The surface this binder covers is mostly helical, mixing charged side chains with small and nonpolar ones. It belongs to a metalloregulator ArsR/SmtB family transcription factor from Gordonibacter sp.

Target sequence: MTRLRNEGMIFRASVMQKALGEPQRMRIMKILGSSGKHTHNVSDIAKLLDISQAATTKHLRILHDAGFVTRERVDSNIFYSVDQAGLREYRQVLDCGFKAQTTPCANHYHCETCPQNSTCNTNFQWDY

Starting minibinder, 64 residues: RTELERDREMAENYREILQRGDASPIRRAFIRFYSTKVLAELRAKGVDPALIRLLEEILAMLDA

Structure prediction before any mutation:
Amino acid sequence: MTRLRNEGMIFRASVMQKALGEPQRMRIMKILGSSGKHTHNVSDIAKLLDISQAATTKHLRILHDAGFVTRERVDSNIFYSVDQAGLREYRQVLDCGFKAQTTPCANHYHCETCPQNSTCNTNFQWDY
Amino acid sequence: RTELERDREMAENYREILQRGDASPIRRAFIRFYSTKVLAELRAKGVDPALIRLLEEILAMLDA
């Protein structure tokens, strides 16, 4: 895997994690994950969160753009659900980053004092 | 799981996303970036012609 591809995976992981880094968006994911498909429109989610429909729509757009929710029109309603392909992508992105970190480290993960910091063969190179 | 197996699964997942037709511009940009880089790596190594064809299909879908 090239350094440029590793940087691309860092960027993608950052985008996805930033989308979940807001409590209301995590609550939306909990609501959608505990419900069947085509259960919740914007009005339902806004009511459950006790916030405006406008704020809810903004949260859902952020989640959709990041790939965490699907938007589907059924008749005159738009329903939101968990994006299962997006969750598979997120899991793979995390596995790529964290799998390298599960290899036993010879410096007990004290990267600031590691003599091999510049040559460490994980998914990320750390400059100190 | 090998790096090639992971790339195949990710590519298959991206084809599914693109077939739905609702991917955001940001998501499409990453799919293009990922597919371009993996394709270049596979061509340089001369391996996995089936995965090469899948990534070419993905890039064609993005250009459509």

The binder meets the target through its first two helices and the loop between them. Each step makes one or more edits to the running best, which is initially the starting design. All structures and changes in binding here come from prediction, not measurement.

Q: What does Ser24Asn/Arg27Tyr do to the starting design?

A: It underperforms badly in silico. The binder's Ser24 hydrogen-bonds to the backbone of target Asp65, while its Arg27 forms salt bridges with target Asp83 and Glu89. Tyrosine cannot supply that positive charge, a plausible cost, but the variant has no reliable placement and the edits are not tested separately.

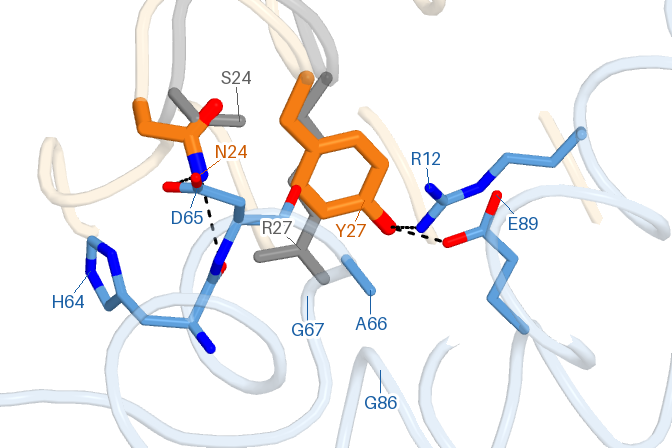
Ser24Asn/Arg27Tyr near target Arg12, Asp65, Gly67 and Glu89, with old side chains gray, new ones orange and target residues blue. Each close-up shows one of several predicted models, with close polar atoms joined by dashes; some don't hold up in repeat predictions, and the text doesn't count them.

Q: How does Ile17Lys, in helix 1, fare?

A: It is computed to be strongly unfavorable. Isoleucine rests against target Ala85, a small nonpolar spot that probably suits a long, charged lysine poorly. Where the variant sits is uncertain.

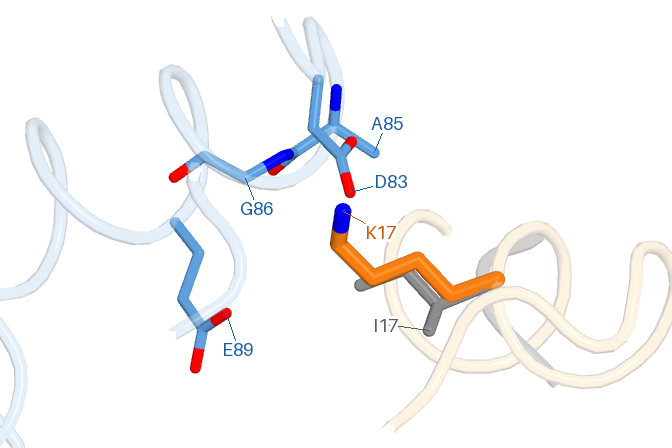
Ile17Lys laid onto the earlier design's pose, beside target Asp83, Ala85 and Glu89.

Q: What about Glu9Asp/Tyr14Gln, on the same helix?

A: The pair underperforms in silico, leaving the start as the running best. Binder Glu9 only grazes target Gln92, whereas binder Tyr14 lies against target Glu89 and hydrogen-bonds to it. Losing the ring may matter, but the new complex is too uncertain to show why.

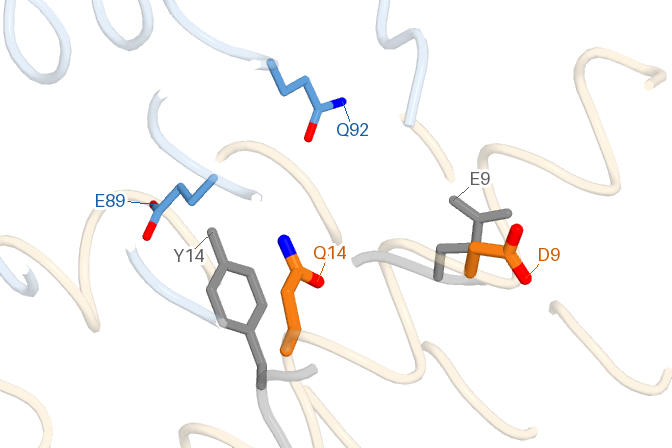
Glu9Asp/Tyr14Gln with target Glu89 and Gln92.

Q: What happens with Ile26Glu/Lys37His, in helix 2?

A: This step outperforms the start in silico and becomes the running best. Position 26 has no lasting target contact before or after. Lys37 leans on target Leu4, while its replacement leans on target Arg5. The binder's Phe30 and Phe33 also gain contact with target Met9 and Arg5, respectively, suggesting a closer fit for the helix, though neither edit can be credited alone.

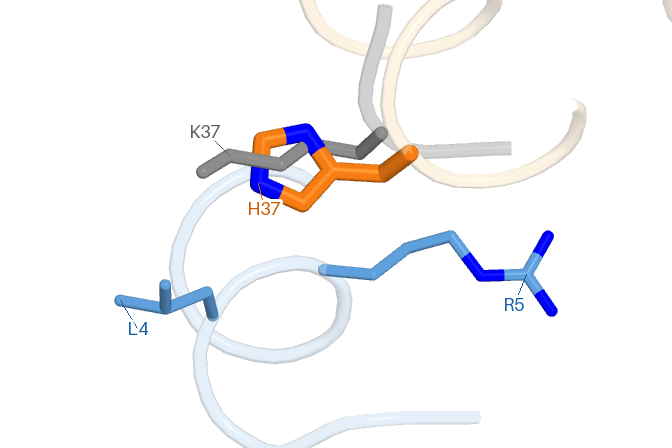
Lys37His beside target Leu4 and Arg5.

Q: What comes of Tyr34Asp, also in helix 2?

A: The edit is computed to be favorable and is carried forward. Tyrosine lies against target Arg5, while aspartate forms a salt bridge with it, likely a better match for the positive charge. Elsewhere, binder Glu26 pairs with target Arg12 and binder Asp22 gains contacts with target His64. Binder Tyr14 lets go of target Glu89, and binder Arg27 loses a hydrogen bond to the backbone of target Gly67.

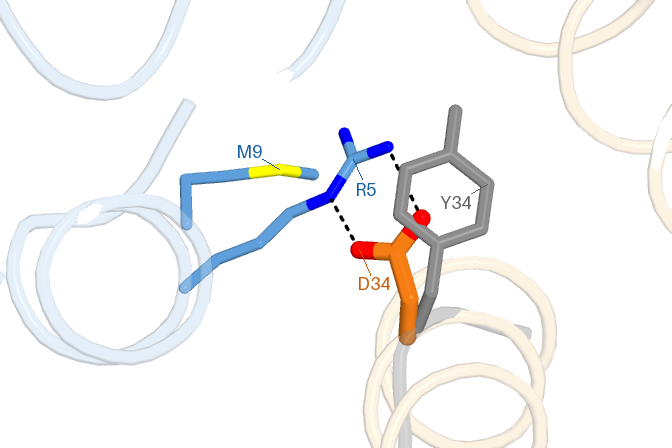
Tyr34Asp with target Arg5 and Met9.

Q: How does the design respond to Ser24Lys/Glu41Gln?

A: It underperforms by a wide margin in silico. In the loop, lysine still touches target Asp65 but lacks serine's hydrogen bond to its backbone. Position 41 merely trades a faint contact with target Thr2 for one with target Ser118. The salt bridge from binder Glu26 to target Arg12 is among other losses, so the disturbance may spread beyond the loop.

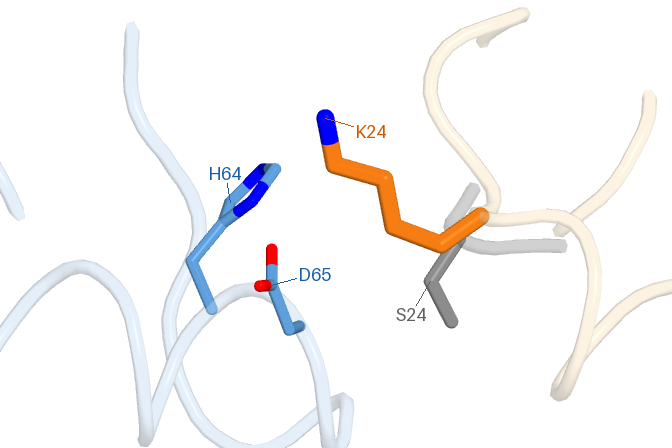
Ser24Lys next to target His64 and Asp65.

Q: What is the effect of Arg6Gln/Val38Leu?

A: The pair outperforms the running best in silico, and both edits are kept. In helix 1, Arg6 rests on target Gln92, whereas glutamine hydrogen-bonds to target Lys99, plausibly an easier neighbor for a neutral side chain. In helix 2, leucine settles against target Arg5, which the shorter valine hardly reaches. Either edit or both could be responsible.

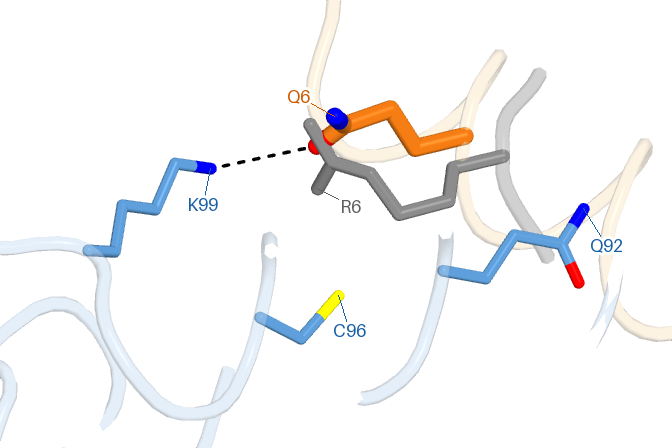
Arg6Gln among target Gln92, Cys96 and Lys99.

Q: Where does Glu3Arg/Glu41Tyr lead?

A: The result is computed to be unfavorable. Binder Glu3 hydrogen-bonds to the backbone of target Met1, and arginine finds no stable partner in its place. The new Tyr41 meets target Tyr128, apparently without compensating. Removing negative charge near a basic part of the target may contribute.

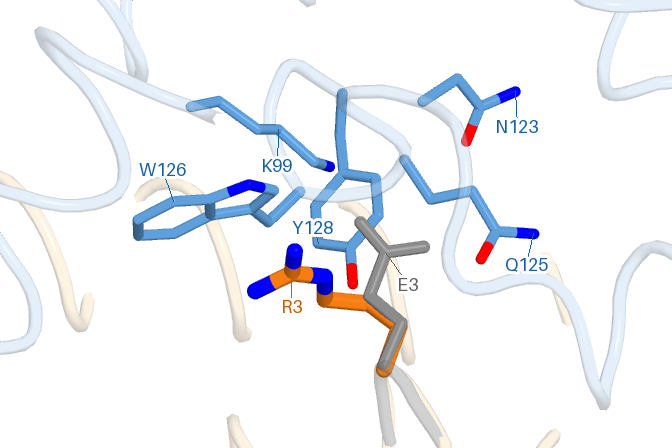
Glu3Arg, with the old binder laid onto the new pose, near target Lys99, Trp126 and Tyr128.

Q: And Asp22Gln/Leu55Ala?

A: Predicted binding is about the same, so the running best stands. Glutamine keeps the loop's hydrogen bond to target His64 and adds one to the backbone of target Arg71, but no longer nestles against the histidine, perhaps an even trade. Position 55, in helix 3, makes no sustained target contact either way.

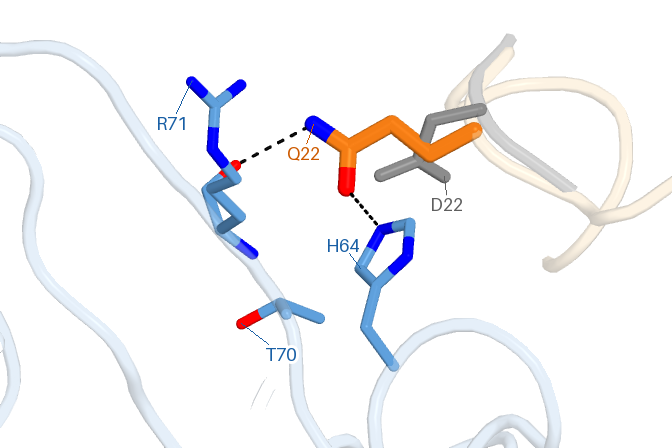
Asp22Gln with target His64, Thr70 and Arg71.

Q: What does Asp7Gln do in helix 1?

A: It is computed to be neutral and is not adopted. A salt bridge with target Arg5 gives way to a glancing touch. Binder Asp34 also pairs with that arginine, which may make the charge at position 7 dispensable.

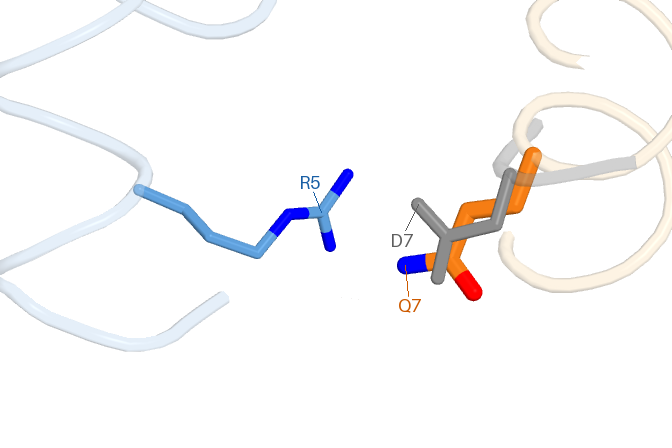
Asp7Gln beside target Arg5.

Q: How does Glu3Met/Phe33Met compare?

A: It underperforms in silico. At position 3, the hydrogen bond to the backbone of target Met1 becomes simple packing. Binder Phe33 covers target Leu4 and Gly8, while methionine retains only the glycine. A broad ring may cover this patch better, although the edits are not separated.

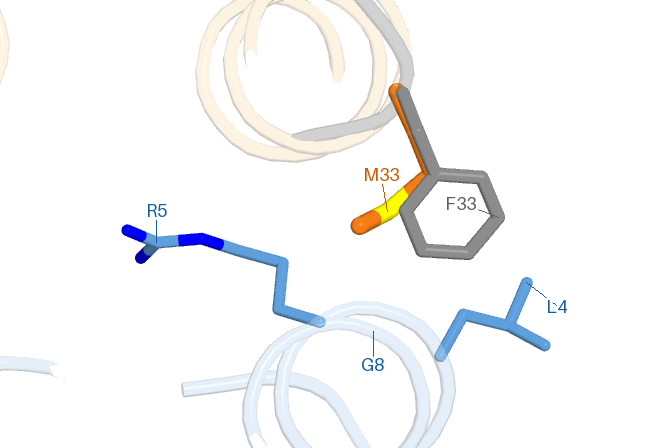
Phe33Met with target Leu4, Arg5 and Gly8.

Q: What follows from Glu3Asp alone?

A: The design holds level in silico, and Glu3 stays. The shorter acid exchanges the hydrogen bond to target Met1 for a salt bridge with target Lys99, seemingly of similar worth.

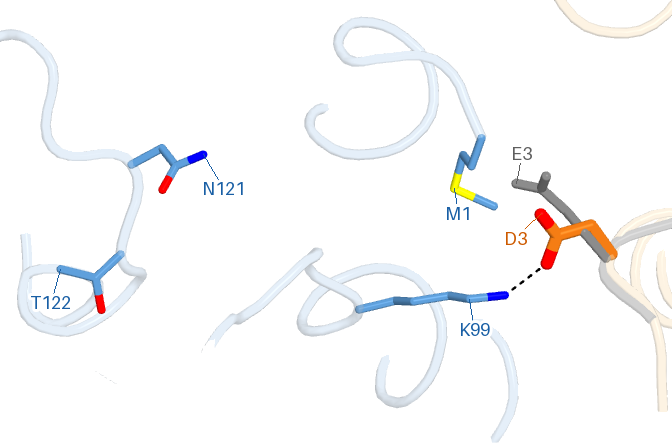
Glu3Asp near target Met1 and Lys99.

Q: What happens to helix 1 with Glu16Tyr/Ile17Val?

A: The step is computed to be highly unfavorable. Tyrosine stays against target Ala85 but forfeits glutamate's salt bridge with target Arg88, and the smaller valine only skims the alanine. Binder Asp22 also loses its hold on target His64. Lost charge pairing and looser packing may both count.

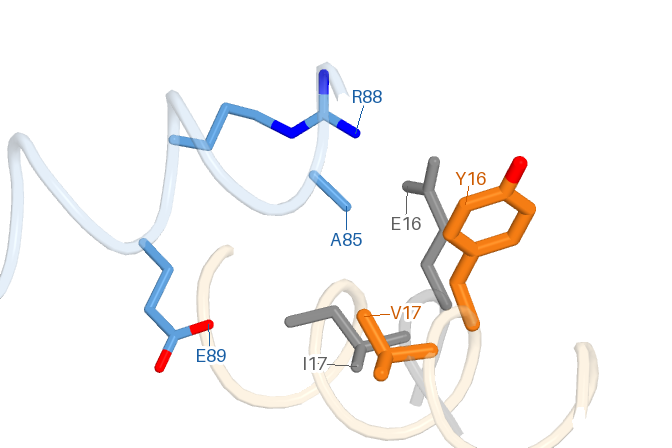
Glu16Tyr/Ile17Val facing target Ala85, Arg88 and Glu89.

Q: What if Glu26Ile/Asp34Tyr restores the starting residues at those positions?

A: In silico, the design underperforms severely. Binder Glu26, which now lies against target Val15, becomes an isoleucine that just brushes target Asp65. Tyrosine contacts target Met9 instead of pairing with target Arg5. Binder Tyr14 regains target Glu89, but binder Asp22 loses target His64. This fits the earlier preference for aspartate at 34, though position 26 may share the blame.

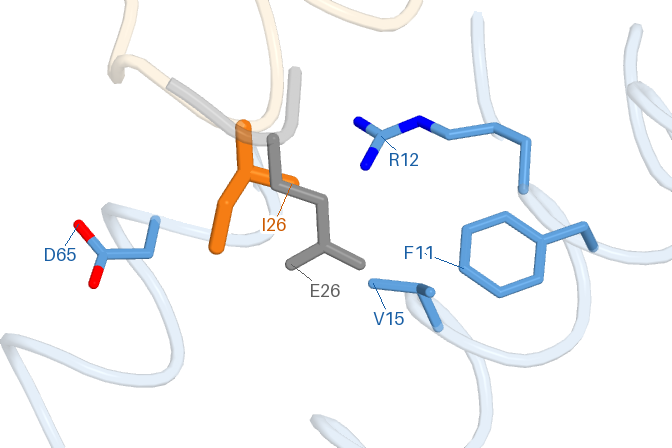
Glu26Ile amid target Phe11, Arg12, Val15 and Asp65.

Q: How does Glu16Arg/Ile17Val turn out?

A: It is computed to be unfavorable. The salt bridge with target Arg88 becomes a meeting of like charges, and valine again scarcely reaches target Ala85. Valine is never tested alone, so its share is unknown, and the contacts at position 16 do not explain why arginine costs less than tyrosine.

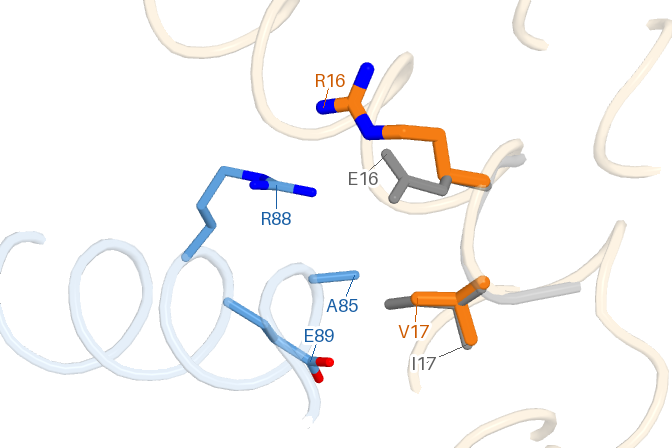
Glu16Arg/Ile17Val facing target Ala85, Arg88 and Glu89.

Q: What does Glu26Gln bring?

A: Predicted binding is essentially unchanged, and the running best keeps glutamate. Glutamine preserves the contact with target Val15 and hydrogen-bonds to target Arg12, suggesting that this position can do without a negative charge.

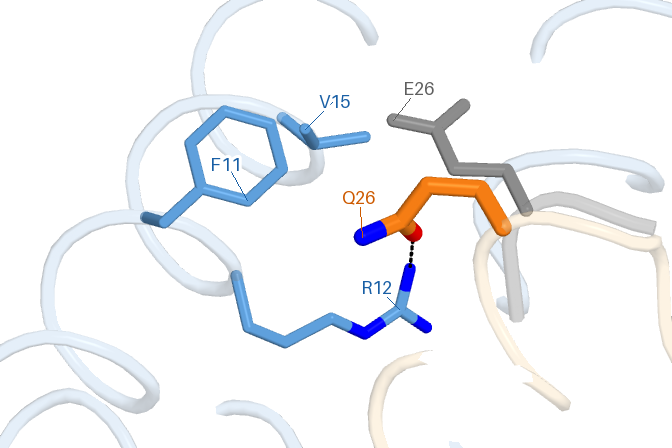
Glu26Gln with target Phe11, Arg12 and Val15.

Q: What about Ile52Gln, in helix 3?

A: It comes out about even in silico and is left behind. Neither side chain has a persistent target contact, which probably explains the indifference.

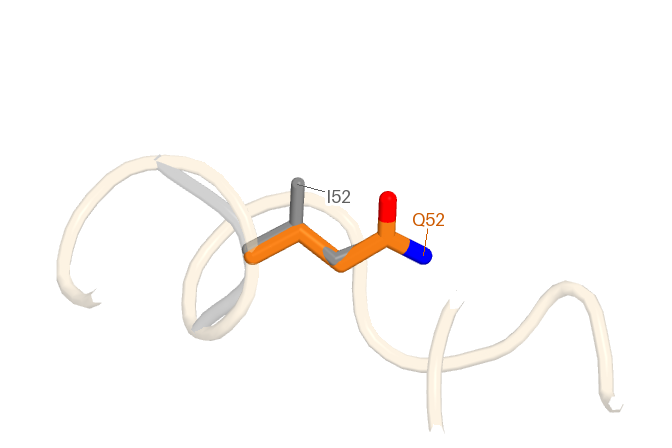
Ile52Gln, with no target residue close enough to be drawn.

Q: How does Glu3Asp/Asp34Ser fare?

A: The pair underperforms the running best in silico. Binder Asp3 again pairs with target Lys99, while serine gives up the salt bridge to target Arg5 and only grazes it and neighboring Met9. Because Glu3Asp alone is neutral, the cost most likely comes from Asp34Ser.

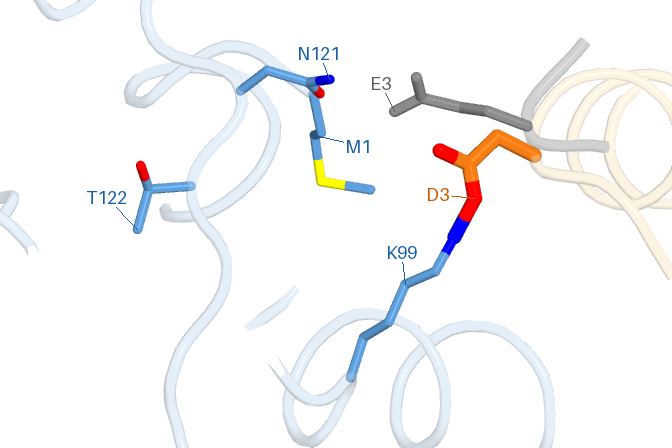
Glu3Asp with target Met1, Lys99, Asn121 and Thr122.

The overall best design carries Arg6Gln/Ile26Glu/Tyr34Asp/Lys37His/Val38Leu. It far outperforms the start in silico, and its interface is predicted with confidence.

Final sequence: RTELEQDREMAENYREILQRGDASPERRAFIRFDSTHLLAELRAKGVDPALIRLLEEILAMLDA

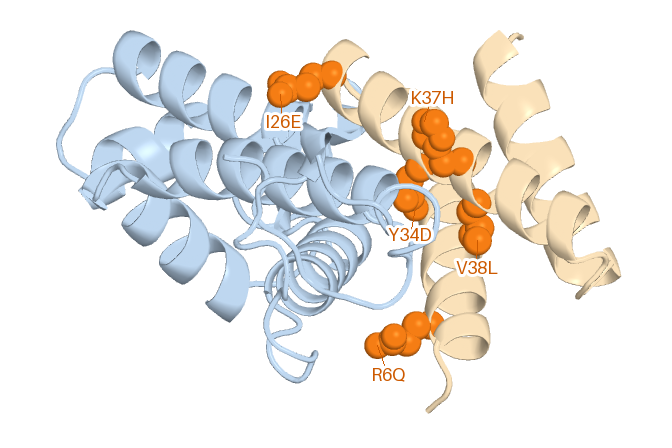
The whole final complex, target pale blue and binder pale orange, with side chains that differ from the start as orange spheres.

Against this target, the predictions most clearly favor aspartate at binder position 34, paired with target Arg5. Around it, binder His37 and Leu38 lie against the same arginine, and the rings of binder Phe30 and Phe33 cover the patch around target Gly8. The preferred design also has a polar side chain at 26, where glutamate and glutamine do equally well, and glutamine at 6 facing target Lys99. The gains involving positions 6, 26, 37 and 38 all come from paired edits.

Elsewhere, the predictions favor keeping an acid at binder position 3, Glu16 opposite target Arg88, nonpolar Ile17 on target Ala85, small Ser24 bonded to the backbone of target Asp65, and Arg27 paired with target Asp83 and Glu89. Much of this evidence also rests on pairs. Binder positions 7, 22, 52 and 55 tolerate the edits tried. The computed results argue against removing the acid at 34, placing lysine at 17, or giving up the charge pairing at 16 and 27.